# Mutating a minibinder against the Holliday junction resolvase RecU

The binder covers a largely hydrophobic surface of RecU, a Holliday junction resolvase from Lactobacillales. Strands rich in phenylalanine and leucine form the middle of this surface, with helices and loops on its flanks. The binder is a 71-residue miniprotein that reaches across it with an N-terminal loop, its first helix, and a second loop leading into its first strand.

Target sequence: MVIRYPNGQSTTYDDGKKQKMQEKLIKPKTYANRGMRFEEAINESNLYYLNRKLAVIHKKPTPIQIVKVDYPRRSAAVIKEAYFREASTTDYNGVYQGQYIDFEAKETQNKTSFTFKNFHPHQIKHMEDCLEQAGLCFVLLWFSSLQRCFFLDSKCLVSQWHLQ

Starting binder sequence: MILYPYLNLLDPEFKFANYIMQVVLELLPDAGNDDGEFDLSVDEDDEYYIATVTVKGKTTTYREKKSDFEQ

Folding the sequences together gives this model.
Amino acid sequence: MVIRYPNGQSTTYDDGKKQKMQEKLIKPKTYANRGMRFEEAINESNLYYLNRKLAVIHKKPTPIQIVKVDYPRRSAAVIKEAYFREASTTDYNGVYQGQYIDFEAKETQNKTSFTFKNFHPHQIKHMEDCLEQAGLCFVLLWFSSLQRCFFLDSKCLVSQWHLQ
Amino acid sequence: MILYPYLNLLDPEFKFANYIMQVVLELLPDAGNDDGEFDLSVDEDDEYYIATVTVKGKTTTYREKKSDFEQ
């Protein structure tokens, strides 16, 4: 087993200590301890950023196909029938310090495993299009078993996606 | 509560999380055309972030000093 460090060093890790150390890493469980879903935690964080003037980030509108609209008044429209559509882009976008931000949130219920097939090709294309315009794109990946959020740079994801 | 309180891209925990995902992606060069499956566990002590990555049956443990991700 080889351990790689950012400074280029490598070492071997004793497997017997993994279980004890893994228990220590289950640390910020604040939203999980309150029974909050991952999406709700992201929305709460986005509100915090807005209120503190740190960033303006919102979930994109739910994609629907409007079929029927009534106009009981000229200034009021009522949607009478609509269908949910499959999203073709990521779920969130916004602005951080002048930088366009666009990201997807993925959650895995598997204790320790994830597959990149969870990304739809349209989402990959969207991220690629945003990156070409110098957008800051990423994925927030929540492992519920680890109670930890991981950050995945979309530049790296798009590059690896196309190597095949 | 703040899910990604570290949207500050200089946050050490954000940098470590990003580093590990980059490692995983490099271990799965066919992520778009294959199953792209990996297994991940994490740990830490006072000085180190620790991640164990399993790809295609091969397990590698990454032990990184927290100071390496601090500004």
């Amino acid at each position: 087993m080889v351990i790689r460090y950012p400074n280029g060093q490598s070492t071997t890790y004793d497997d017997g200590k993994k279980q004890k150390m893994q228990e220590k890493l289950i640390k910020p469980k604040t939203y999980a301890n309150r029974g909050m879903r991952f999406e709700e935690a992201i929305n709460e964080s986005n509100l915090y950023y807005l209120n503190r003037k740190l960033a303006v980030i919102h979930k994109k509108p739910t994609p629907i196909q409007i079929v029927k609209v009534d106009y009981p008044r000229r200034s009021a429209a009522v949607i009478k029938e609509a269908y949910f559509r499959e999203a073709s882009t990521t779920d969130y976008n916004g602005v951080y310090q002048g930088q366009y931000i666009d990201f997807e949130a993925k959650e895995t219920q598997n204790k320790t495993s994830f597959t990149f097939k969870n990304f739809h090709p349209h989402q990959i294309k969207h991220m690629e299009d945003c990156l070409e315009q110098a957008g800051l794109c990423f994925v927030l990946l929540w492992f519920s078993s680890l109670q930890r959020c991981f950050f995945l740079d979309s530049k790296c994801l798009v590059s690896q996606w196309h190597l095949q | 509560m703040i899910l990604y309180p570290y949207l500050n891209l200089l946050d050490p925990e954000f940098k470590f999380a990003n580093y590990i995902m980059q490692v995983v992606l490099e271990l799965l060069p066919d992520a778009g055309n294959d199953d792209g499956e990996f297994d991940l566990s994490v740990d830490e002590d006072d000085e180190y972030y620790i991640a164990t990555v399993t790809v295609k049956g091969k397990t590698t443990t990454y032990r990184e000093k927290k100071s390496d991700f601090e500004q």

All structures and outcomes here come from computation, not from experiment. Each trial mutates the reference, meaning the best design so far, and is compared with it.

## Trial 1: p.Leu28Thr and p.Leu40Gln

The mutations in question are p.Leu28Thr and p.Leu40Gln: predicted binding worsens. In the reference, the binder's loop residue Leu28 rests on target Phe116, and its strand residue Leu40 on target Phe150. Both replacements bring polar groups to aromatic surfaces, a plausible cost, but the variant has no reliable pose in which to check this. The starting design remains the reference.

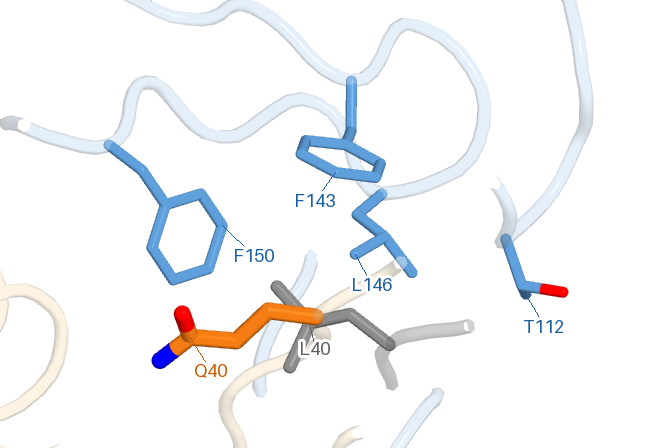
The p.Leu40Gln site is overlaid on the earlier pose, with the old side chain gray, the new one orange, and target Thr112, Phe143, Leu146 and Phe150 blue. Here and below, any dashes link polar atoms that lie close in one sampled model; the discussion ignores those that don't recur across predictions.

## Trial 2: p.Tyr4Phe and p.Glu37Tyr

Combining p.Tyr4Phe with p.Glu37Tyr is likely a wash. Binder loop residue 4 loses its hydroxyl and its hydrogen bonds to target Asn46 and Tyr49, and in a shifted pose only grazes target Ile42 and Ser45. In the second loop, binder Tyr37 gains packing and a hydrogen bond with target Ser113. Losses and gains may cancel, and neither mutation is kept.

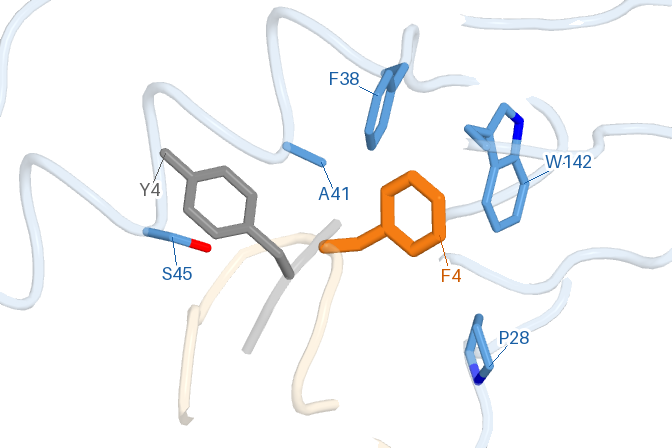
The p.Tyr4Phe site is overlaid on the new pose, near target Phe38, Ala41, Ser45 and Trp142.

## Trial 3: p.Phe14Ile and p.Ala17Gln

For the variant with p.Phe14Ile and p.Ala17Gln, predicted affinity improves greatly. On the binder's helix, Ile14 keeps the contact with target Phe151. Binder Gln17 lies against target Phe150 as alanine does, but also hydrogen-bonds to the backbone of target Cys149 and Phe151. An amide suits the exposed backbone of a strand, although the pose shifts and neither mutation can be credited alone. Both enter the reference.

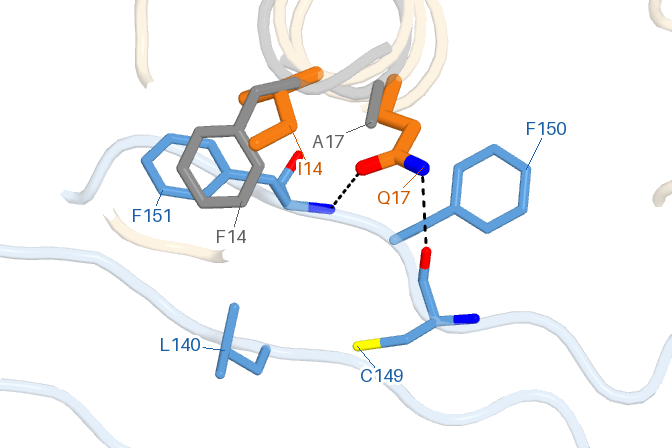
The p.Ala17Gln and p.Phe14Ile sites appear with target Leu140, Cys149, Phe150 and Phe151.

## Trial 4: p.Ala31Glu

With p.Ala31Glu, predicted binding holds steady. Binder Ala31, in the second loop, only brushes target Phe116 and Gln164, and glutamate finds no lasting partner. There is little to lose here, and the charge probably stays in solvent. The reference is unchanged.

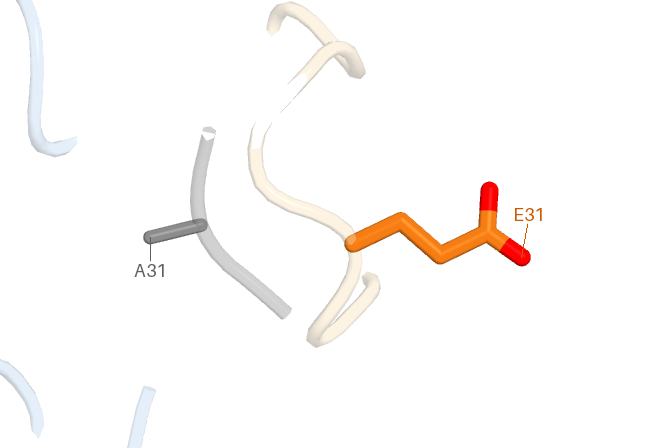
The p.Ala31Glu site is overlaid on the new pose, with no target residue near enough to draw.

## Trial 5: p.Leu25Trp

The mutation p.Leu25Trp is predicted to impair binding severely. The binder's helix residue Leu25 sits among target Phe114, Phe116, Leu152, Cys156 and Gln160. Tryptophan reaches most of these, but the pose shifts and binder Gln17 loses its hydrogen bond to target Phe151. The indole is probably too bulky to fit without displacing the helix. Leucine stays.

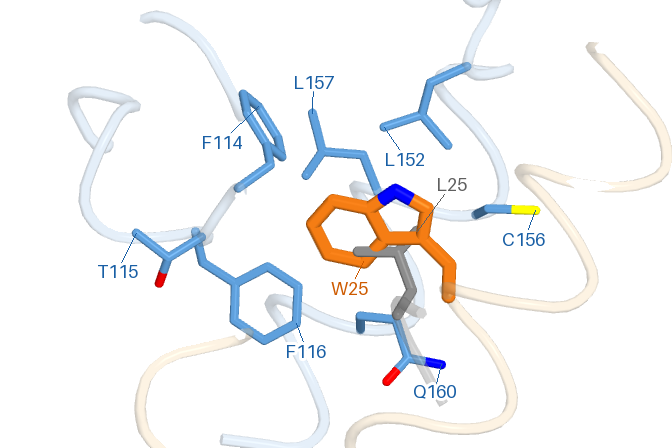
The p.Leu25Trp site appears with target Phe114, Phe116, Leu152, Cys156, Leu157 and Gln160.

## Trial 6: p.Tyr19Phe and p.Ile20Val

Put simply, p.Tyr19Phe and p.Ile20Val are expected to make this binder stick more tightly. In its helix, Val20 settles against target Phe150, which isoleucine only skims, while residue 19 has no stable target contact in either form. The smaller side chain may fit the ring better, but some contacts disappear elsewhere, so the gain is only partly explained. Both mutations are carried forward.

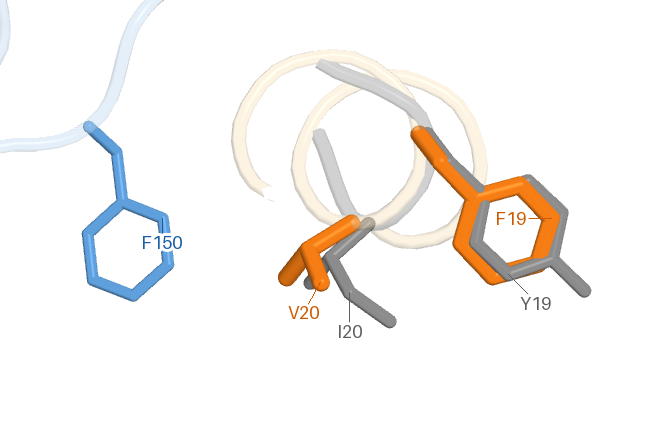
The p.Tyr19Phe and p.Ile20Val sites appear with target Phe150.

## Trial 7: p.Leu9Val and p.Phe38Asp

Here the mutations are p.Leu9Val and p.Phe38Asp: computed binding worsens sharply. In the binder's loops, Leu9 meets target Leu136 and Phe151, and Phe38 lies on target Phe143 while its backbone pairs with target Thr112. The variant cannot be placed with confidence. Valine's shorter reach, a carboxylate beside an aromatic ring, or both could be responsible. Neither is kept.

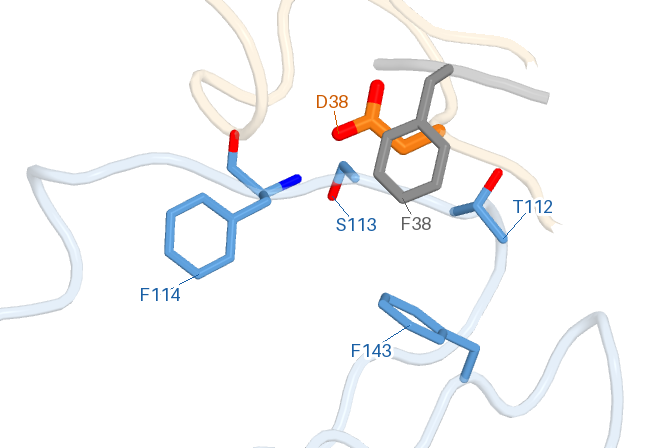
The p.Phe38Asp site is overlaid on the earlier pose, near target Thr112, Ser113, Phe114 and Phe143.

## Trial 8: p.Leu7Ile and p.Leu25Asn

The pair p.Leu7Ile and p.Leu25Asn is likely a major setback. Binder Leu7, in the N-terminal loop, contacts target Tyr49, Ile57 and Tyr96, where β-branching could alter the fit. Asparagine at binder position 25 would bring an amide into a mostly nonpolar pocket. No dependable pose emerges to distinguish these explanations, and the reference stands.

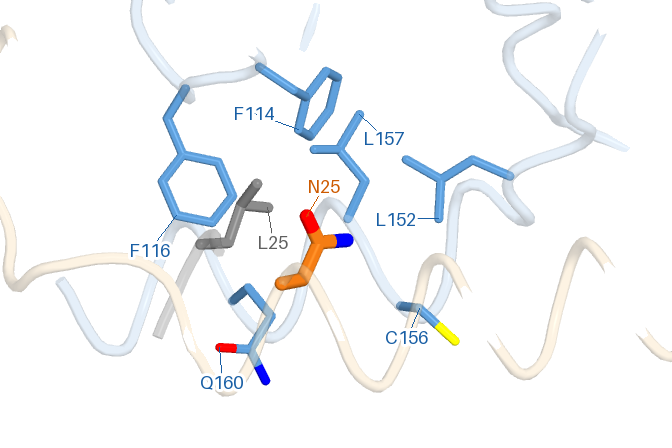
The p.Leu25Asn site appears with target Phe114, Phe116, Leu152, Leu157 and Gln160.

## Trial 9: p.Ile14Val and p.Asp39Ser

For the p.Ile14Val and p.Asp39Ser variant, modelled affinity declines. Binder Val14 still touches target Phe151, and the binder's strand residue 39 gives up only a marginal contact with target Thr112. However, the pose moves and neighbouring binder Phe38 loses its backbone hydrogen bonds to that threonine, suggesting an indirect cost. Both mutations are dropped.

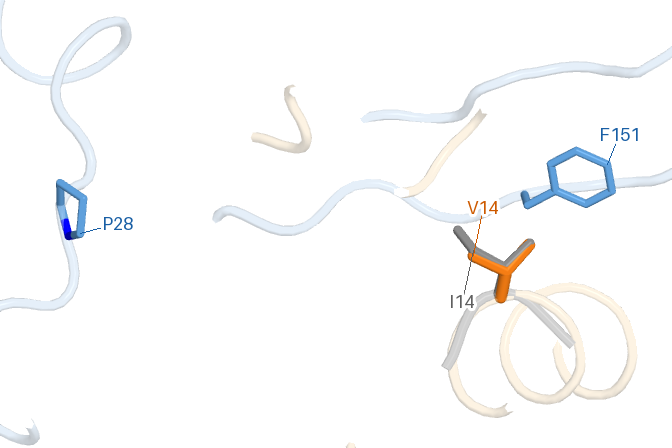
The p.Ile14Val site appears with target Pro28 and Phe151.

## Trial 10: p.Leu7Phe

With p.Leu7Phe, predicted binding improves. Binder Phe7 retains leucine's packing against target Tyr49, Ile57 and Tyr96 and extends to target Ala55 and Ile101. The binder's first three residues also gain packing, although the loop loses some backbone hydrogen bonds. The larger ring seems to fill this hydrophobic patch more completely. This variant becomes the reference.

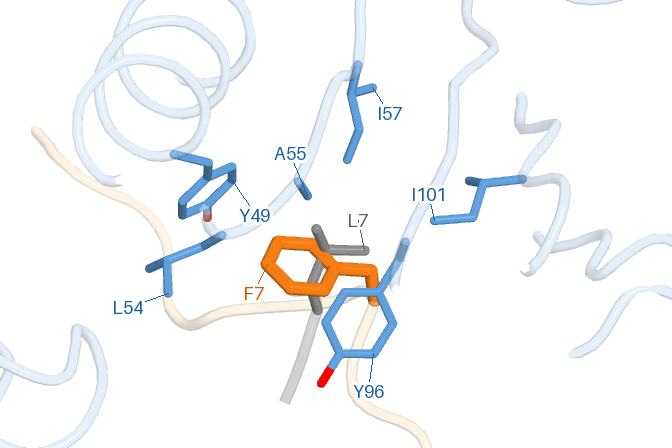
The p.Leu7Phe site appears with target Tyr49, Ala55, Ile57, Tyr96 and Ile101.

## Trial 11: p.Met21Val and p.Glu37Tyr

Together, p.Met21Val and p.Glu37Tyr are expected to impair binding greatly. From the binder's helix, Met21 reaches target Leu141, Phe143, Phe150 and Leu152. Valine misses target Phe143, and the pose shifts. Binder Tyr37 makes no lasting contact, but glutamate there hardly engages the target either. Lost reach at position 21 is the likelier cause, though it is not tested alone. The reference is retained.

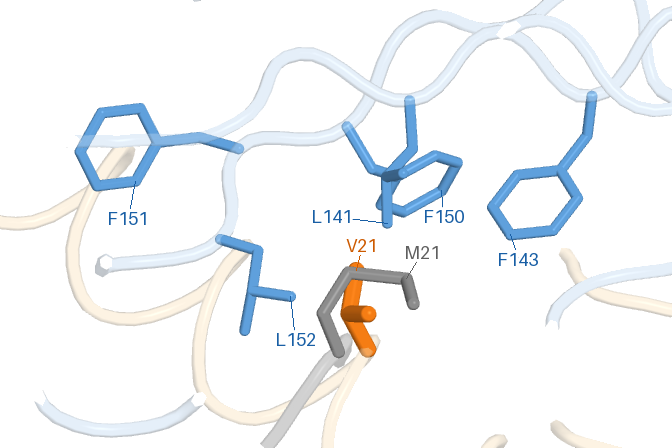
The p.Met21Val site appears with target Leu141, Phe143, Phe150 and Leu152.

## Trial 12: p.Gln17Ser and p.Leu40Gln

In short, p.Gln17Ser and p.Leu40Gln are predicted to make the binder stick far less tightly. Binder Ser17 keeps the hydrogen bond to the backbone of target Phe151 but no longer packs against that residue. Binder Gln40 puts an amide among target Phe143, Leu146 and Phe150, and the salt bridge from binder Glu13 to target Arg148 disappears. Reduced packing and burial of a polar group may both contribute. Neither mutation is adopted.

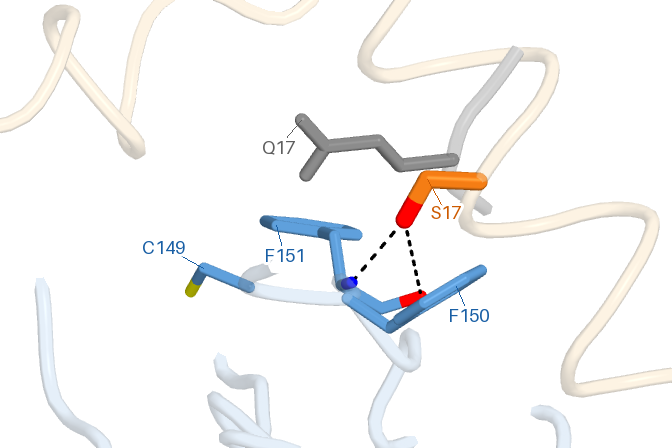
The p.Gln17Ser site appears with target Cys149, Phe150 and Phe151.

## Trial 13: p.Leu3Thr and p.Leu9Phe

This trial concerns p.Leu3Thr and p.Leu9Phe: predicted binding worsens. Binder Leu3 lies along a target helix, against its Phe38, Ala41, Ile42 and Ser45, whereas the smaller, more polar threonine has no stable contact. Binder Phe9 keeps leucine's partners and adds target Phe138, which apparently does not make up for the loss. The reference stays as it is.

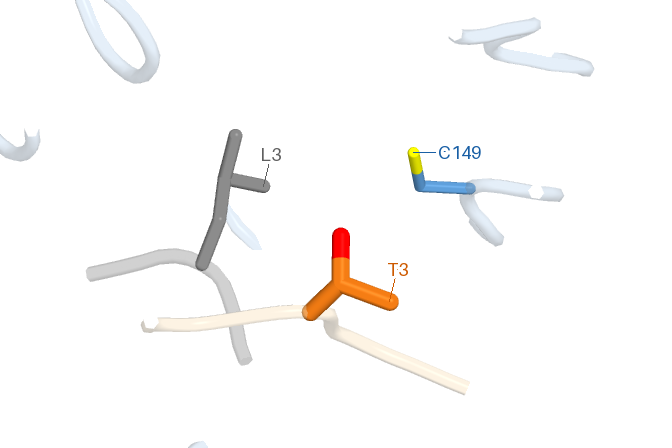
The p.Leu3Thr site is overlaid on the new pose, with target Cys149.

## Trial 14: p.Leu9Val and p.Leu25Arg

Combining p.Leu9Val with p.Leu25Arg is likely a large setback. Arginine would carry bulk and charge to where binder Leu25 meets target Phe114, Leu152 and Gln160, and binder Val9 might fall short of target Leu136 and Phe151. Without a trustworthy pose for the variant, both remain inferences. The pair is discarded.

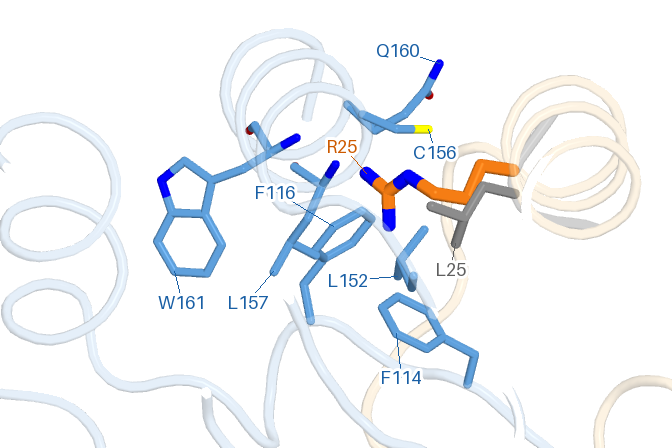
The p.Leu25Arg site is overlaid on the earlier pose, near target Phe114, Phe116, Leu152 and Gln160.

## Trial 15: p.Leu3Arg

For the p.Leu3Arg variant, computed affinity declines. Binder Arg3 trades leucine's broad contact with the target helix for target Tyr48 alone, and binder Met1 and Ile2 lose packing too. In line with the threonine variant, this suggests that a nonpolar side chain here holds down the binder's N-terminus. Leucine is retained.

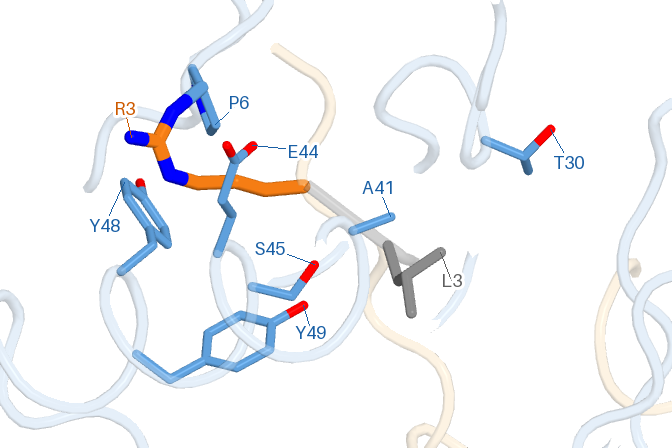
The p.Leu3Arg site appears with target Ala41, Glu44, Ser45, Tyr48 and Tyr49.

## Trial 16: p.Met1Glu and p.Leu25Ala

With p.Met1Glu and p.Leu25Ala, modelled binding weakens greatly. The binder's terminal Met1 nestles among target Thr30, Tyr31, Met36 and Trp142, contacts that charged glutamate does not maintain. Binder Ala25 only grazes target Cys156 and Gln160, probably leaving leucine's pocket underfilled. The pose shifts, and either mutation could be the main cause. Neither goes forward.

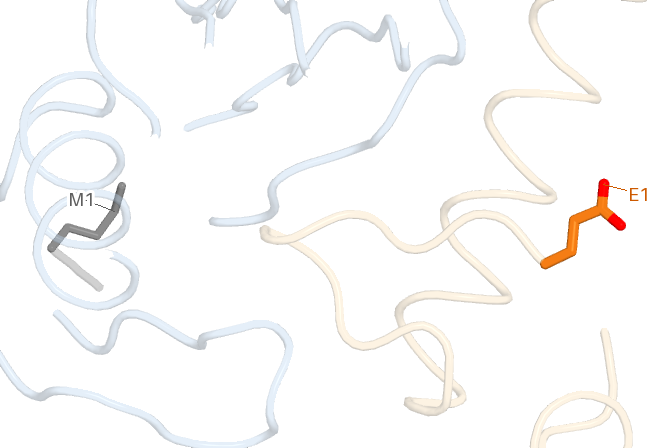
The p.Met1Glu site is overlaid on the new pose, with no target residue close enough to show.

## Trial 17: p.Met1Phe and p.Met21Arg

The mutations p.Met1Phe and p.Met21Arg are predicted to impair binding severely. At binder position 21, arginine would place a charge among target Leu141, Phe143, Phe150 and Leu152. At binder position 1, a rigid ring may fit beside target Trp142 less readily than flexible methionine. The variant's placement is too uncertain to confirm either idea, and the reference stands.

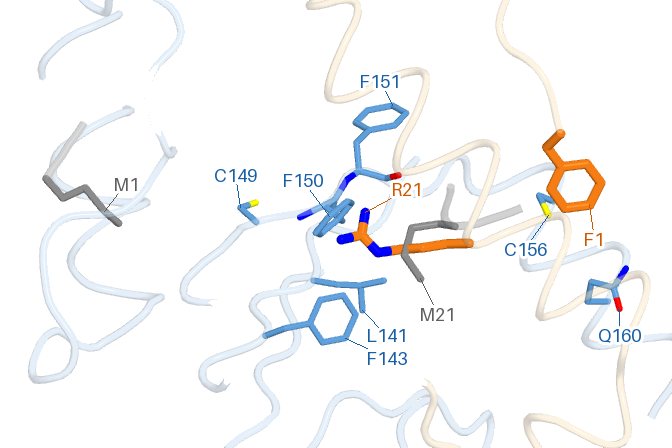
The p.Met1Phe and p.Met21Arg sites are overlaid on the earlier pose, with target Leu141, Phe143, Phe150 and Phe151.

## The resulting design

The best design is the variant from trial 10, carrying p.Leu7Phe, p.Phe14Ile, p.Ala17Gln, p.Tyr19Phe and p.Ile20Val. It is predicted to bind far better than the starting design, and its interface is modelled with confidence.

Final binder sequence: MILYPYFNLLDPEIKFQNFVMQVVLELLPDAGNDDGEFDLSVDEDDEYYIATVTVKGKTTTYREKKSDFEQ

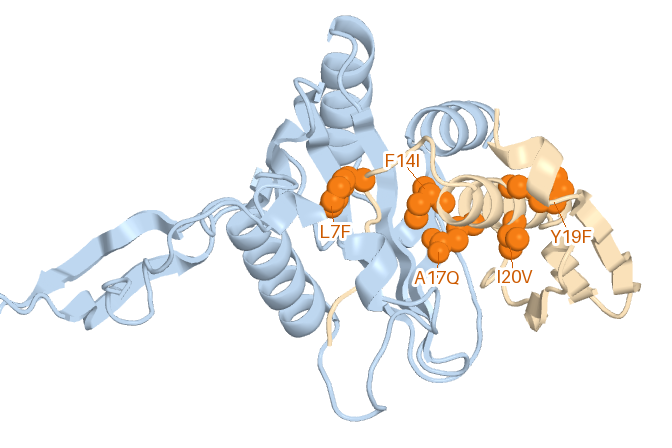
The whole complex shows the target in pale blue and the binder in pale orange, with side chains that differ from the start as orange spheres.

## What RecU wants from a binder

The predictions favor a hydrophobic N-terminal loop, with binder Leu3 on the target helix and Phe7 in the patch around target Tyr49 and Ile57. On the binder's helix they favor leucine at position 25, beside target Phe114 and Leu152. Single mutations support each of these choices.

Paired mutations give less certain support for the other binder positions. They suggest a long nonpolar side chain at 21, compact hydrophobic ones at 14 and 20, and glutamine at 17, which combines packing with a hydrogen bond to the backbone of target Phe151. Binder Met1, Leu9, Phe38 and Leu40 extend the nonpolar surface, while backbone pairing with target Thr112 and Phe114 and a salt bridge to target Arg148 add polar contacts.

The predictions argue against charged or polar side chains at the binder's nonpolar contacts, and against shortening its residues 17 and 21. Extra bulk seems to help only where there is room: phenylalanine is favored over leucine at binder position 7, whereas tryptophan at position 25 is strongly disfavored.